The starting design was an antibody Fv set against the N-terminal stretch of deoxyuridine 5'-triphosphate nucleotidohydrolase from Hamiltosporidium. All structures and binding effects described here were computed, not measured.

Target sequence: MTYTIKKIHHDAKVPHRQTSGSAGYDLYTCTSGKIAPETTAFIHTGILLEVPYLTLILPRSGLASKHLIDVSGEYIPPNKLQEIVVCVTNYGKEEFIYNVNDRIAQMVFTFCN

Starting design: VH: QVQLVQSGAEVKKPGSSVKVSCKASGGSISNDLVSWVRQAPGQGLEWMGWILPIVSKTNYAQKFQGRVIITADESSNTAYMELNSLKSEDTAVYYCAKEPESDPSKKVQDPDLLLAIWGQGTMVTVSS VL: DIVLTQTPLSLPVSLGDQASISCRSSQSLENTEGESLFHWYLQKPGQSPKLLIYKVSNRFSGVPDRFSGSGSGTDFTLKISRVEAEDLGVYFCSQVDPYLRVTFGAGTKLELK

In silico complex, binder last:
């Protein structure tokens, strides 16, 4: 698979699959921060990605159950270099705190047509 | 090898604007950060901002936020820096500078921001 | 903003002398991988700046081996083992912060006594 990753943040981390054969790649924050209850934030991965396939940004299973965190599903078209930014909403009553290089979402390549 | 050629010297009045061009030859500007750096007479270097042309993403130094606009035209392989509301302290030589071309064989391109390729500089004089 | 403080601001030398220029950062320049985006530039009279040393200690293409860079954290040094006439000019240290913003030191003028 041909792809390009360009880092635009000093602390950006390349998306990794946890195991070979996994459908998804972990997406990491490049900053620390916090999301107030009942608010939405845009968390930057610090990477631009270009791949020849449709890409979906999806939640990680543990965040919803433990922190009432929703990651908005997003579609990234193929063959266009784009910054990967994750839209996250905190439905909980407490601040959600994240640290540099925490796994905040996953991305999955699809072979639609 | 990439070369950067800038537009000629300008004399401006306070309150006006200047737009300096930076044309690349021998390589594309599209995939690499293009920075603008200025130097007042007898002074040091001051980074103003950069653009990544392929996605039109910019980043400006706080001092120039709101006054500087950096753009690029990929079809003419040219970057531009516009500085508004000029004051006498904006009198300086303005440089464009570019990181080395990305290695297409590398899948991951690191953000070193090496200002390896410099234009010749453009003198902008602001006087009443 | 990160502030870089160069010392000395003026360095008179005789040809053949060893020269040493210091640059101190207001905060650590190491990223999460321990790498510092710290560079040295030389501006000869009447010329545009030239990249000399990148990422602390790496000589850029065409730079003579009499130039060496060292340092970590907040303290960095450029050394010239034997100064030649072509080495005269102003040396600038620079750093690249996590958001790829650049700061320069004030410069050190290397000049003949």
């Amino acid at each position: 698979m041909t792809y390009t990753i360009k880092k635009i943040h000093h602390d950006a981390k390349v998306p990794h699959r946890q195991t070979s054969g996994s459908a998804g790649y972990d997406l990491y924050t490049c900053t620390s921060g916090k999301i107030a209850p009942e608010t939405t934030a845009f968390i930057h991965t610090g990477i631009l990605l270009e791949v020849p396939y449709l890409t979906l940004i999806l939640p990680r299973s543990g965040l919803a159950s433990k922190h009432l965190i929703d990651v908005s599903g997003e579609y990234i078209p193929p063959n266009k270099l784009q910054e990967i930014v994750v839209c996250v909403t905190n439905y909980g009553k407490e601040e959600f705190i994240y640290n540099v290089n925490d796994r905040i979402a996953q991305m999955v390549f699809t072979f639609c047509n | 090898q990439v070369q950067l050629v800038q537009s000629g010297a300008e004399v401006k009045k306070p309150g006006s604007s200047v737009k300096v061009s930076c044309k690349a030859s021998g390589g594309s500007i599209s995939n690499d950060l293009v920075s603008w750096v200025r130097q007042a007479p007898g002074q040091g270097l001051e980074w103003m901002g950069w653009i990544l042309p392929i996605v039109s993403k910019t980043n400006y130094a706080q001092k120039f936020q709101g006054r500087v606009i950096i753009t690029a035209d990929e079809s003419s392989n040219t970057a531009y820096m516009e500085l508004n509301s000029l004051k006498s302290e904006d009198t300086a030589v303005y440089y464009c500078a570019k990181e080395p071309e990305s290695d297409p064989s590398k899948k991951v391109q690191d953000p070193d921001l090496l200002l390896a390729i410099w234009g010749q500089g453009t003198m902008v004089t602001v006087s009443s | 903003d990160i502030v870089l403080t160069q010392t000395p601001l003026s360095l008179p030398v005789s040809l053949g002398d060893q020269a040493s220029i210091s640059c101190r950062s207001s905060q650590s320049l190491e990223n999460t991988e321990g790498e510092s985006l710290f560079h040295w530039y030389l501006q000869k009279p009447g010329q545009s700046p030239k990249l000399l040393i990148y990422k602390v200690s790496n000589r850029f293409s065409g730079v003579p081996d009499r130039f060496s860079g060292s340092g970590s954290g907040t303290d960095f040094t450029l050394k010239i083992s034997r100064v030649e006439a072509e080495d005269l000019g102003v040396y600038f240290c620079s750093q690249v912060d996590p958001y790829l913003r650049v700061t320069f030191g004030a410069g050190t003028k290397l000049e003949l006594k």

Numbering runs sequentially along each chain. Binder residues are marked HC (heavy chain) or LC (light chain); unmarked residues belong to the target.

CDR-H3 lay alongside a target strand, with HC Lys107 and HC Gln109 making backbone hydrogen bonds to Ile5 and Lys7. HC Asp110 formed a salt bridge with Lys7, as did HC Lys57 with Glu83. CDR-L1 and CDR-L3 gathered around the adjoining loop, from Ile8 to Asp11.

## Trial 1: HC 108 and LC 99

Mutating HC valine 108 to leucine and LC tyrosine 99 to isoleucine gave much lower predicted affinity. The valine had packed against Ile5 and Val14, and the tyrosine against His9 and Thr31. Both replacements were hydrophobic but differently shaped. The variant could not be placed reliably, so its contacts were unknown.

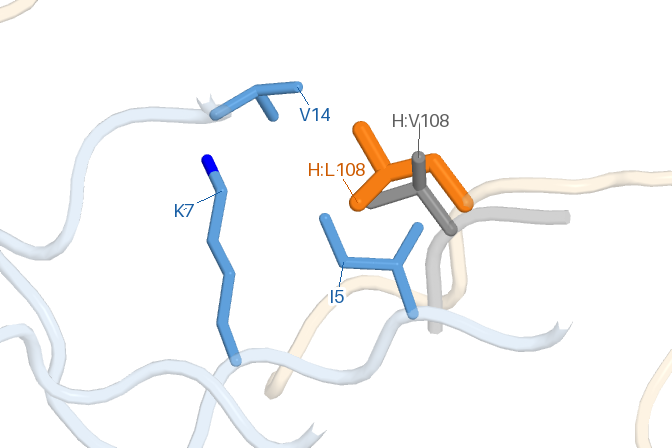
HC valine 108 to leucine near Ile5, Lys7 and Val14, with the old side chain gray, the new one orange and target residues blue. Here and below, any dashes link polar atoms that lie close in one sampled model; some don't hold up in repeat predictions, and the text doesn't count them.

## Trial 2: HC 102 and LC 35, 37 and 97

This trial combined HC serine 102 to asparagine, LC glutamate 35 to glycine, LC leucine 37 to tyrosine and LC aspartate 97 to proline. Predicted affinity fell sharply, and no dependable pose emerged. Of the original residues, only LC Leu37 had packed appreciably on the target, at His10. A bulkier ring there, or a proline constraining CDR-L3, may have disturbed the fit.

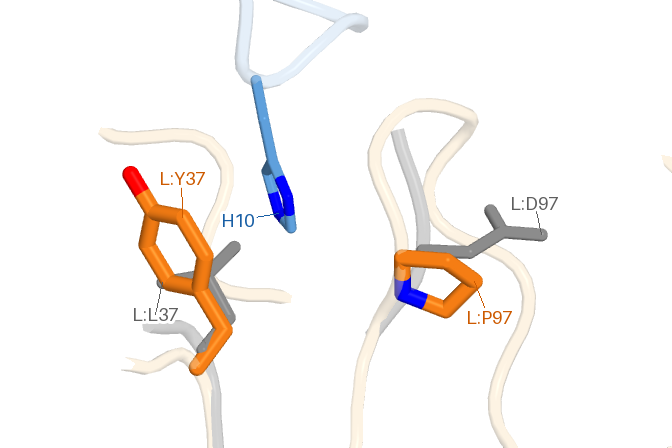
LC leucine 37 to tyrosine and LC aspartate 97 to proline beside His10.

## Trial 3: HC 57, 108 and 111 and LC 32

With HC lysine 57 to leucine, HC valine 108 to isoleucine, HC proline 111 to aspartate and LC threonine 32 to serine, predicted affinity was far lower. All had been contact residues: the proline, for example, rested on Lys7 and His10, and the threonine hydrogen-bonded to Asp11. The variant's placement was too uncertain to show which change mattered.

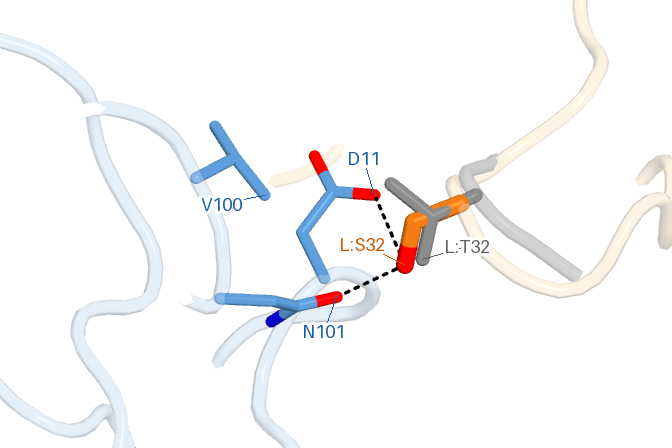
LC threonine 32 to serine with Asp11, Val100 and Asn101.

## Trial 4: HC 111 and LC 98

Changing HC proline 111 to leucine and LC proline 98 to glycine raised predicted affinity, and this became the best design so far. Proline lacks a backbone NH, and both mutations supplied one. HC Leu111 made a new backbone hydrogen bond with Lys7 and packed on Ile8. LC Gly98 gave up proline's packing but kept the backbone bond to His10 and added hydrogen bonds to His9 and His10. Better backbone bonding plausibly outweighed the lost packing.

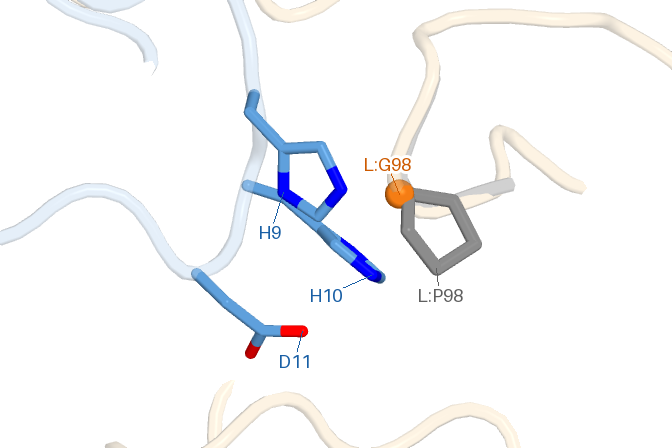
LC proline 98 to glycine alongside His9, His10 and Asp11.

## Trial 5: HC 108 and 111

HC valine 108 to leucine, paired with HC leucine 111 to isoleucine, left predicted affinity much lower, with no trustworthy pose. The valine had fitted against Ile5 and Val14, while the leucine bonded to the Lys7 backbone. Extra bulk or shifted branching may have upset the alignment of CDR-H3 with the strand.

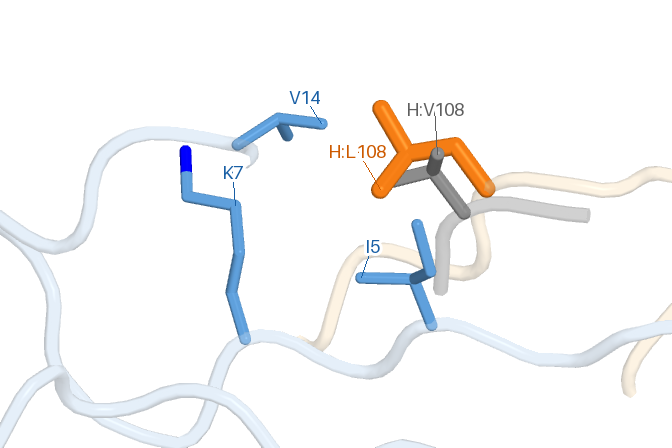
HC valine 108 to leucine among Ile5, Lys7 and Val14.

## Trial 6: HC 110 and LC 98

Predicted affinity after HC aspartate 110 to isoleucine and LC glycine 98 to isoleucine was far lower. The first mutation removed the charge that paired with Lys7. The second put a branched side chain where the backbone approached His9 and His10. Crowding was conceivable, but the complex could not be modelled with confidence.

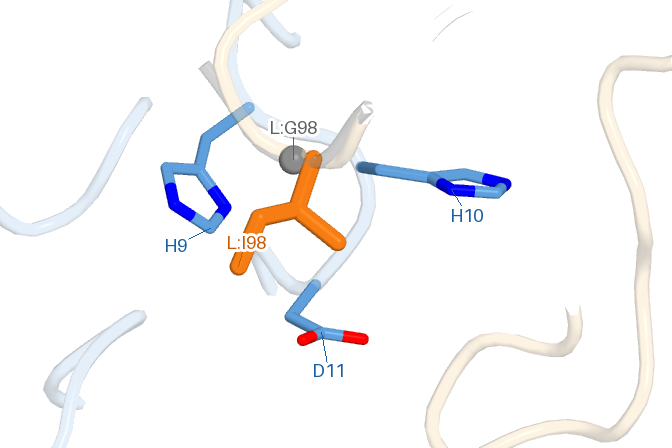
LC glycine 98 to isoleucine near His9, His10 and Asp11.

## Trial 7: LC 31 and 99

LC asparagine 31 to serine and LC tyrosine 99 to leucine together lowered predicted affinity. The serine still packed on His10 but, perhaps being too short, lost asparagine's hydrogen bond to that residue's backbone. The leucine only grazed His9, where the tyrosine had packed against both His9 and Thr31. Either loss could have contributed.

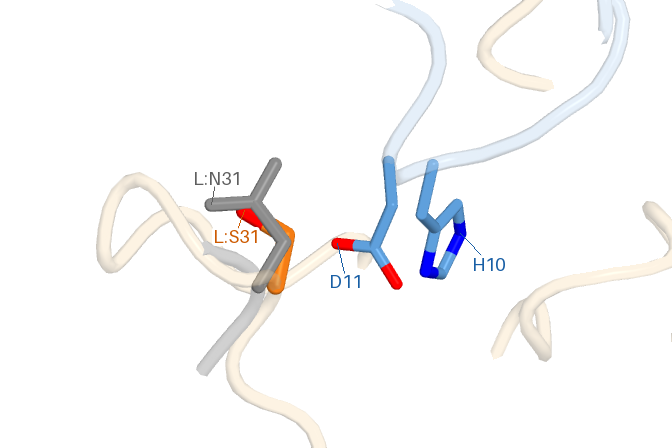
LC asparagine 31 to serine beside His10 and Asp11.

## Trial 8: LC 99 and 100

The mutations LC tyrosine 99 to methionine and LC leucine 100 to phenylalanine brought a steep drop in predicted affinity. They exchanged the ring against His9 for a flexible chain and enlarged the residue against Ile8. No credible pose was found, leaving open whether lost packing or added bulk was responsible.

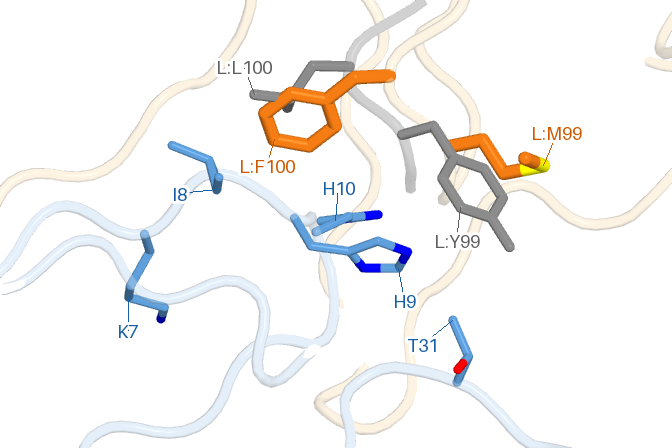
LC tyrosine 99 to methionine and LC leucine 100 to phenylalanine with Lys7, Ile8, His9, His10 and Thr31.

## Trial 9: HC 54 and 110 and LC 32 and 100

Next came HC isoleucine 54 to tryptophan, HC aspartate 110 to glycine, LC threonine 32 to valine and LC leucine 100 to arginine. Predicted affinity was much lower and the binding mode unresolved. Valine lacked the hydroxyl with which threonine could bond to Asn101, and glycine could not pair with Lys7. Tryptophan added bulk near Leu81, while arginine put charge beside the nonpolar Ile8.

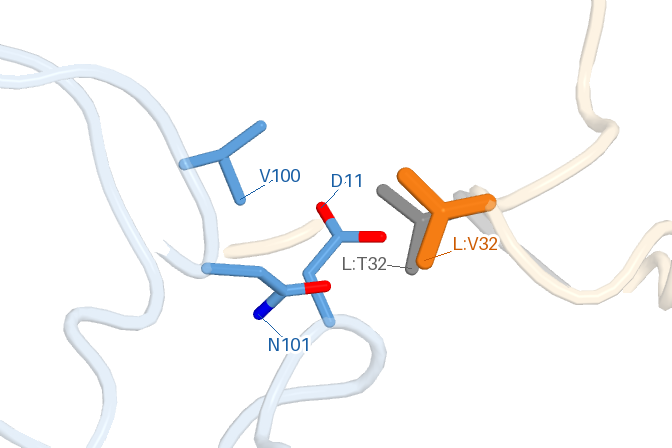
LC threonine 32 to valine, overlaid on the earlier design's pose, with Asp11, Val100 and Asn101.

## Trial 10: HC 57 and LC 101

Predicted affinity with HC lysine 57 to leucine and LC arginine 101 to serine was higher, and both were carried forward. The leucine gave up the salt bridge to Glu83 and only brushed Ile8 and Leu48; neither residue at LC 101 made steady contact. These local contacts did not explain the gain. Elsewhere, LC Glu33 formed a salt bridge with Lys7, and LC Tyr99 now hydrogen-bonded to His44 and Glu83, suggesting that the interface had resettled.

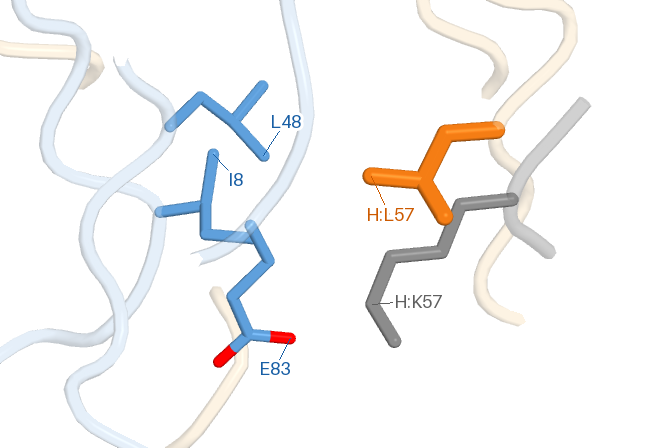
HC lysine 57 to leucine near Ile8, Leu48 and Glu83.

## Trial 11: HC 54 and 107

Introducing HC isoleucine 54 to phenylalanine and HC lysine 107 to valine resulted in lower predicted affinity. The phenylalanine packed on Lys6, whereas the isoleucine had lightly touched Leu81. The valine kept the Tyr3 packing and the backbone bond to Ile5, but lost lysine's hydrogen bond to the Met1 backbone. That long polar reach may have been worth more than the new ring.

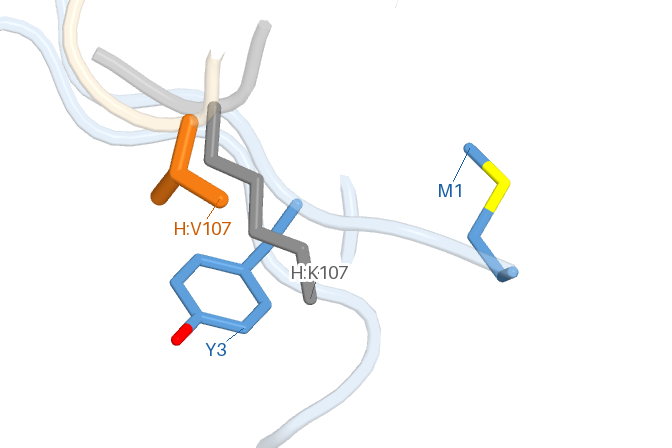
HC lysine 107 to valine with Met1 and Tyr3.

## Trial 12: HC 31 and 52

For HC asparagine 31 to arginine with HC leucine 52 to tryptophan, predicted affinity was far lower, and the pose was indeterminate. The asparagine had bonded to Lys6 through its backbone, and the leucine had skimmed Lys6 and Leu48. Arginine may have been repelled by Lys6, or tryptophan may have lacked room.

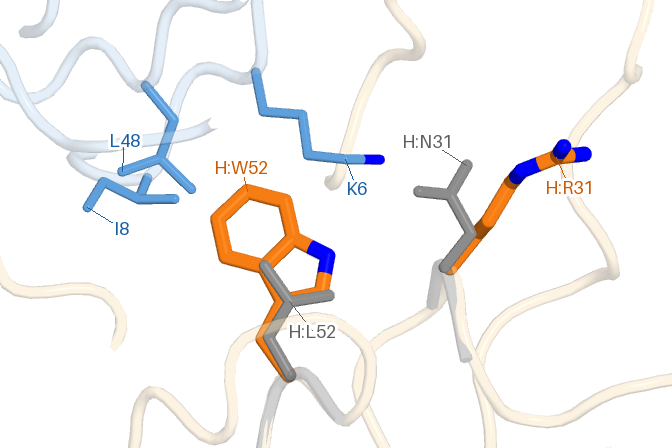
HC asparagine 31 to arginine and HC leucine 52 to tryptophan, overlaid on the earlier design's pose, with Lys6, Ile8 and Leu48.

## Trial 13: LC 98 and 100

LC glycine 98 to arginine and LC leucine 100 to phenylalanine made predicted affinity much lower. Yet the arginine gained a salt bridge with Asp11, and the phenylalanine extended its packing from Ile8 to His9 and His10. Meanwhile, LC Thr32 stopped packing on Asp11 and Asn101, and LC Glu33 lost its salt bridge to Lys7. The larger side chains may have made their contacts at the expense of CDR-L1.

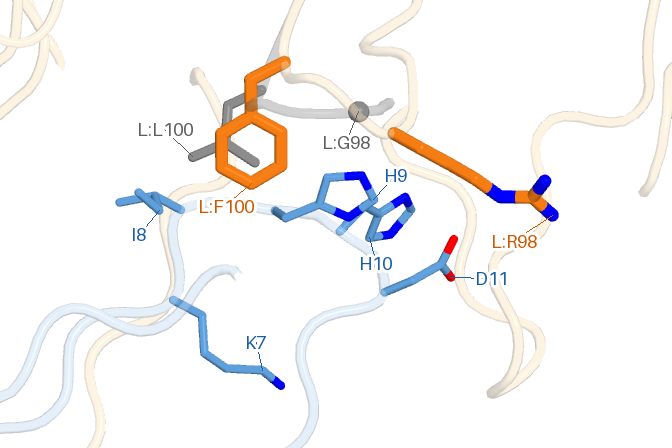
LC glycine 98 to arginine and LC leucine 100 to phenylalanine with Lys7, Ile8, His9, His10 and Asp11.

## Trial 14: HC 108 and LC 99

When HC valine 108 to isoleucine accompanied LC tyrosine 99 to glycine, predicted affinity dropped a long way. Packing at HC 108 moved from Ile5 to Val14. The glycine retained only a faint touch on His9, losing the ring's packing on Ile8, His9 and Glu83 and the hydrogen bonds to His44 and Glu83. That loss seemed the likelier cause, though it was not tested alone.

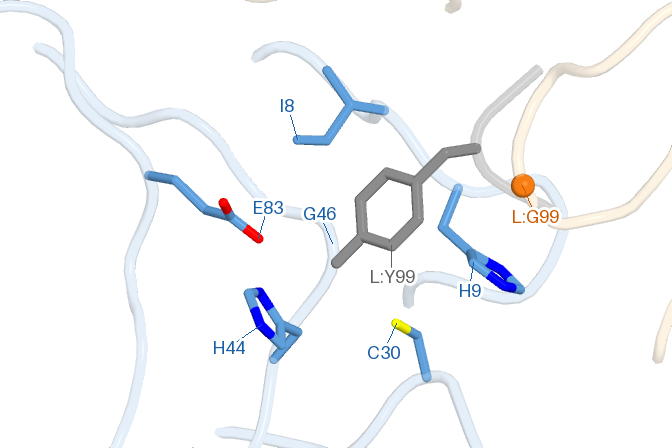
LC tyrosine 99 to glycine among Ile8, His9, Cys30, His44, Gly46 and Glu83.

## Trial 15: HC 111 and LC 98

HC leucine 111 to proline and LC glycine 98 to proline restored the starting residues, and predicted affinity was much lower. Packing at HC 111 shifted from Lys6 to Lys7. LC Pro98 packed on His9 and His10 but lost a hydrogen bond to His10, and neighboring LC Tyr99 let go of Ile8 and His44. This supported trial 4, without separating the two positions.

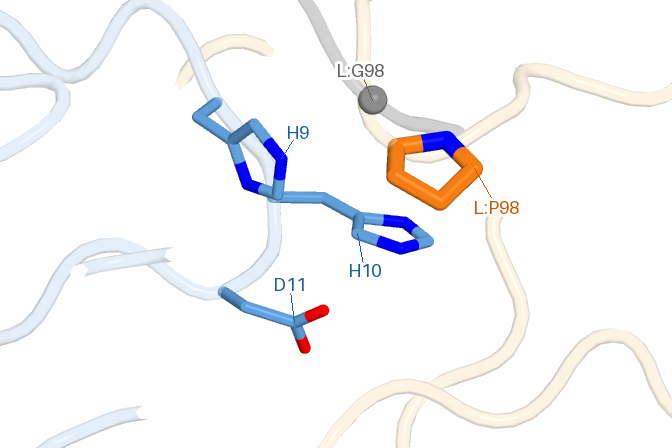
LC glycine 98 to proline alongside His9, His10 and Asp11.

## Trial 16: HC 110 and LC 97

Mutating HC aspartate 110 to serine and LC aspartate 97 to serine left predicted affinity essentially unchanged, and neither was kept. The salt bridge from HC 110 to Lys7 disappeared, and the serines made only glancing contact with Lys7 and His10, respectively. The bridge was apparently dispensable here, so its loss alone probably did not explain trials 6 and 9.

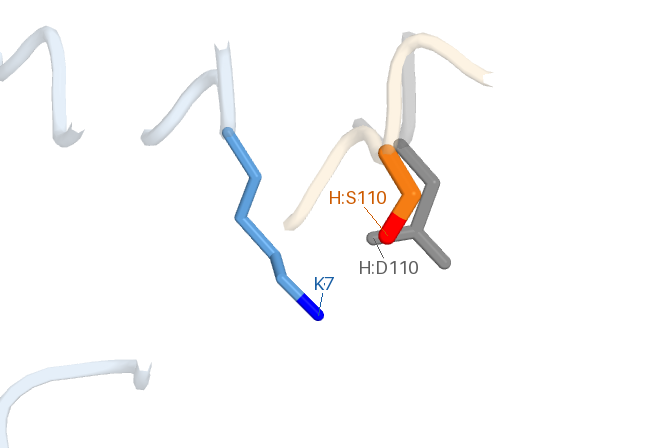
HC aspartate 110 to serine beside Lys7.

## Trial 17: HC 31, 104, 110 and 113

With HC asparagine 31 to aspartate, HC proline 104 to leucine, HC aspartate 110 to glutamate and HC leucine 113 to asparagine, predicted affinity rose, and all were kept. HC Asp31 retained the backbone bond to Lys6 and added packing and a salt bridge. HC Glu110 preserved the pairing with Lys7, HC Leu104 just reached Lys6, and HC Asn113 made no steady contact. Charge complementarity at Lys6 was the most evident explanation, although no variant isolated it.

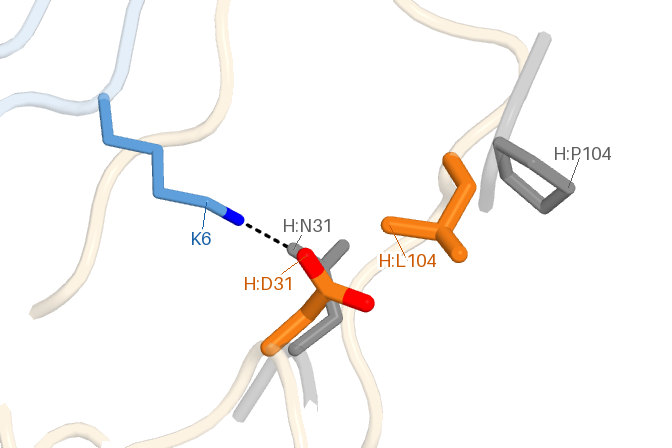
HC asparagine 31 to aspartate and HC proline 104 to leucine near Lys6.

## The resulting design

The best design overall combined the mutations of trials 4, 10 and 17. Its predicted affinity was far higher than at the start, and its interface was modelled with confidence.

Final design: VH: QVQLVQSGAEVKKPGSSVKVSCKASGGSISDDLVSWVRQAPGQGLEWMGWILPIVSLTNYAQKFQGRVIITADESSNTAYMELNSLKSEDTAVYYCAKEPESDLSKKVQELDNLLAIWGQGTMVTVSS VL: DIVLTQTPLSLPVSLGDQASISCRSSQSLENTEGESLFHWYLQKPGQSPKLLIYKVSNRFSGVPDRFSGSGSGTDFTLKISRVEAEDLGVYFCSQVDGYLSVTFGAGTKLELK

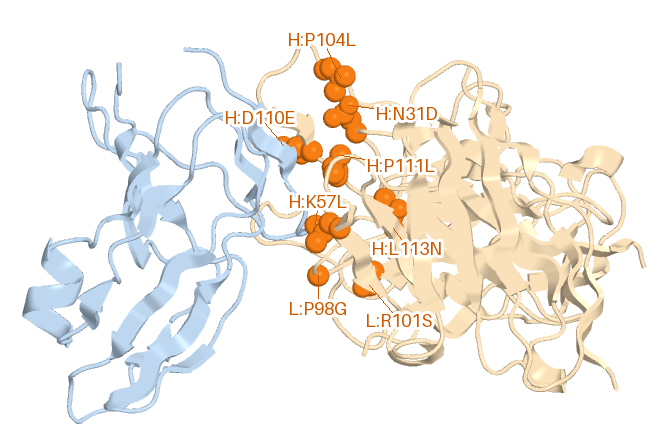
The whole final complex, with the target pale blue, the binder pale orange and side chains that differ from the start as orange spheres.

## What the target wants

The predictions favored backbone pairing with Ile5 and Lys7 through HC 107, 109 and 111, with a compact valine at HC 108 against Ile5 and Val14. They favored acidic partners for the target's lysines: aspartate at HC 31 for Lys6 and, less critically, an acid at HC 110 for Lys7.

Around the Ile8 to Asp11 loop, they favored glycine at LC 98, tyrosine at LC 99 for both packing and hydrogen bonding, and leucine at LC 100. Asparagine at LC 31 and threonine at LC 32 supplied polar contacts to His10, Asp11 and Asn101.

Since mutations always came in groups, individual preferences remained inferences. The predictions argued against prolines at the HC 111 and LC 98 pair, extra bulk at HC 108, LC 98 or LC 100, positive charge facing Lys6, and removal of the LC 99 tyrosine.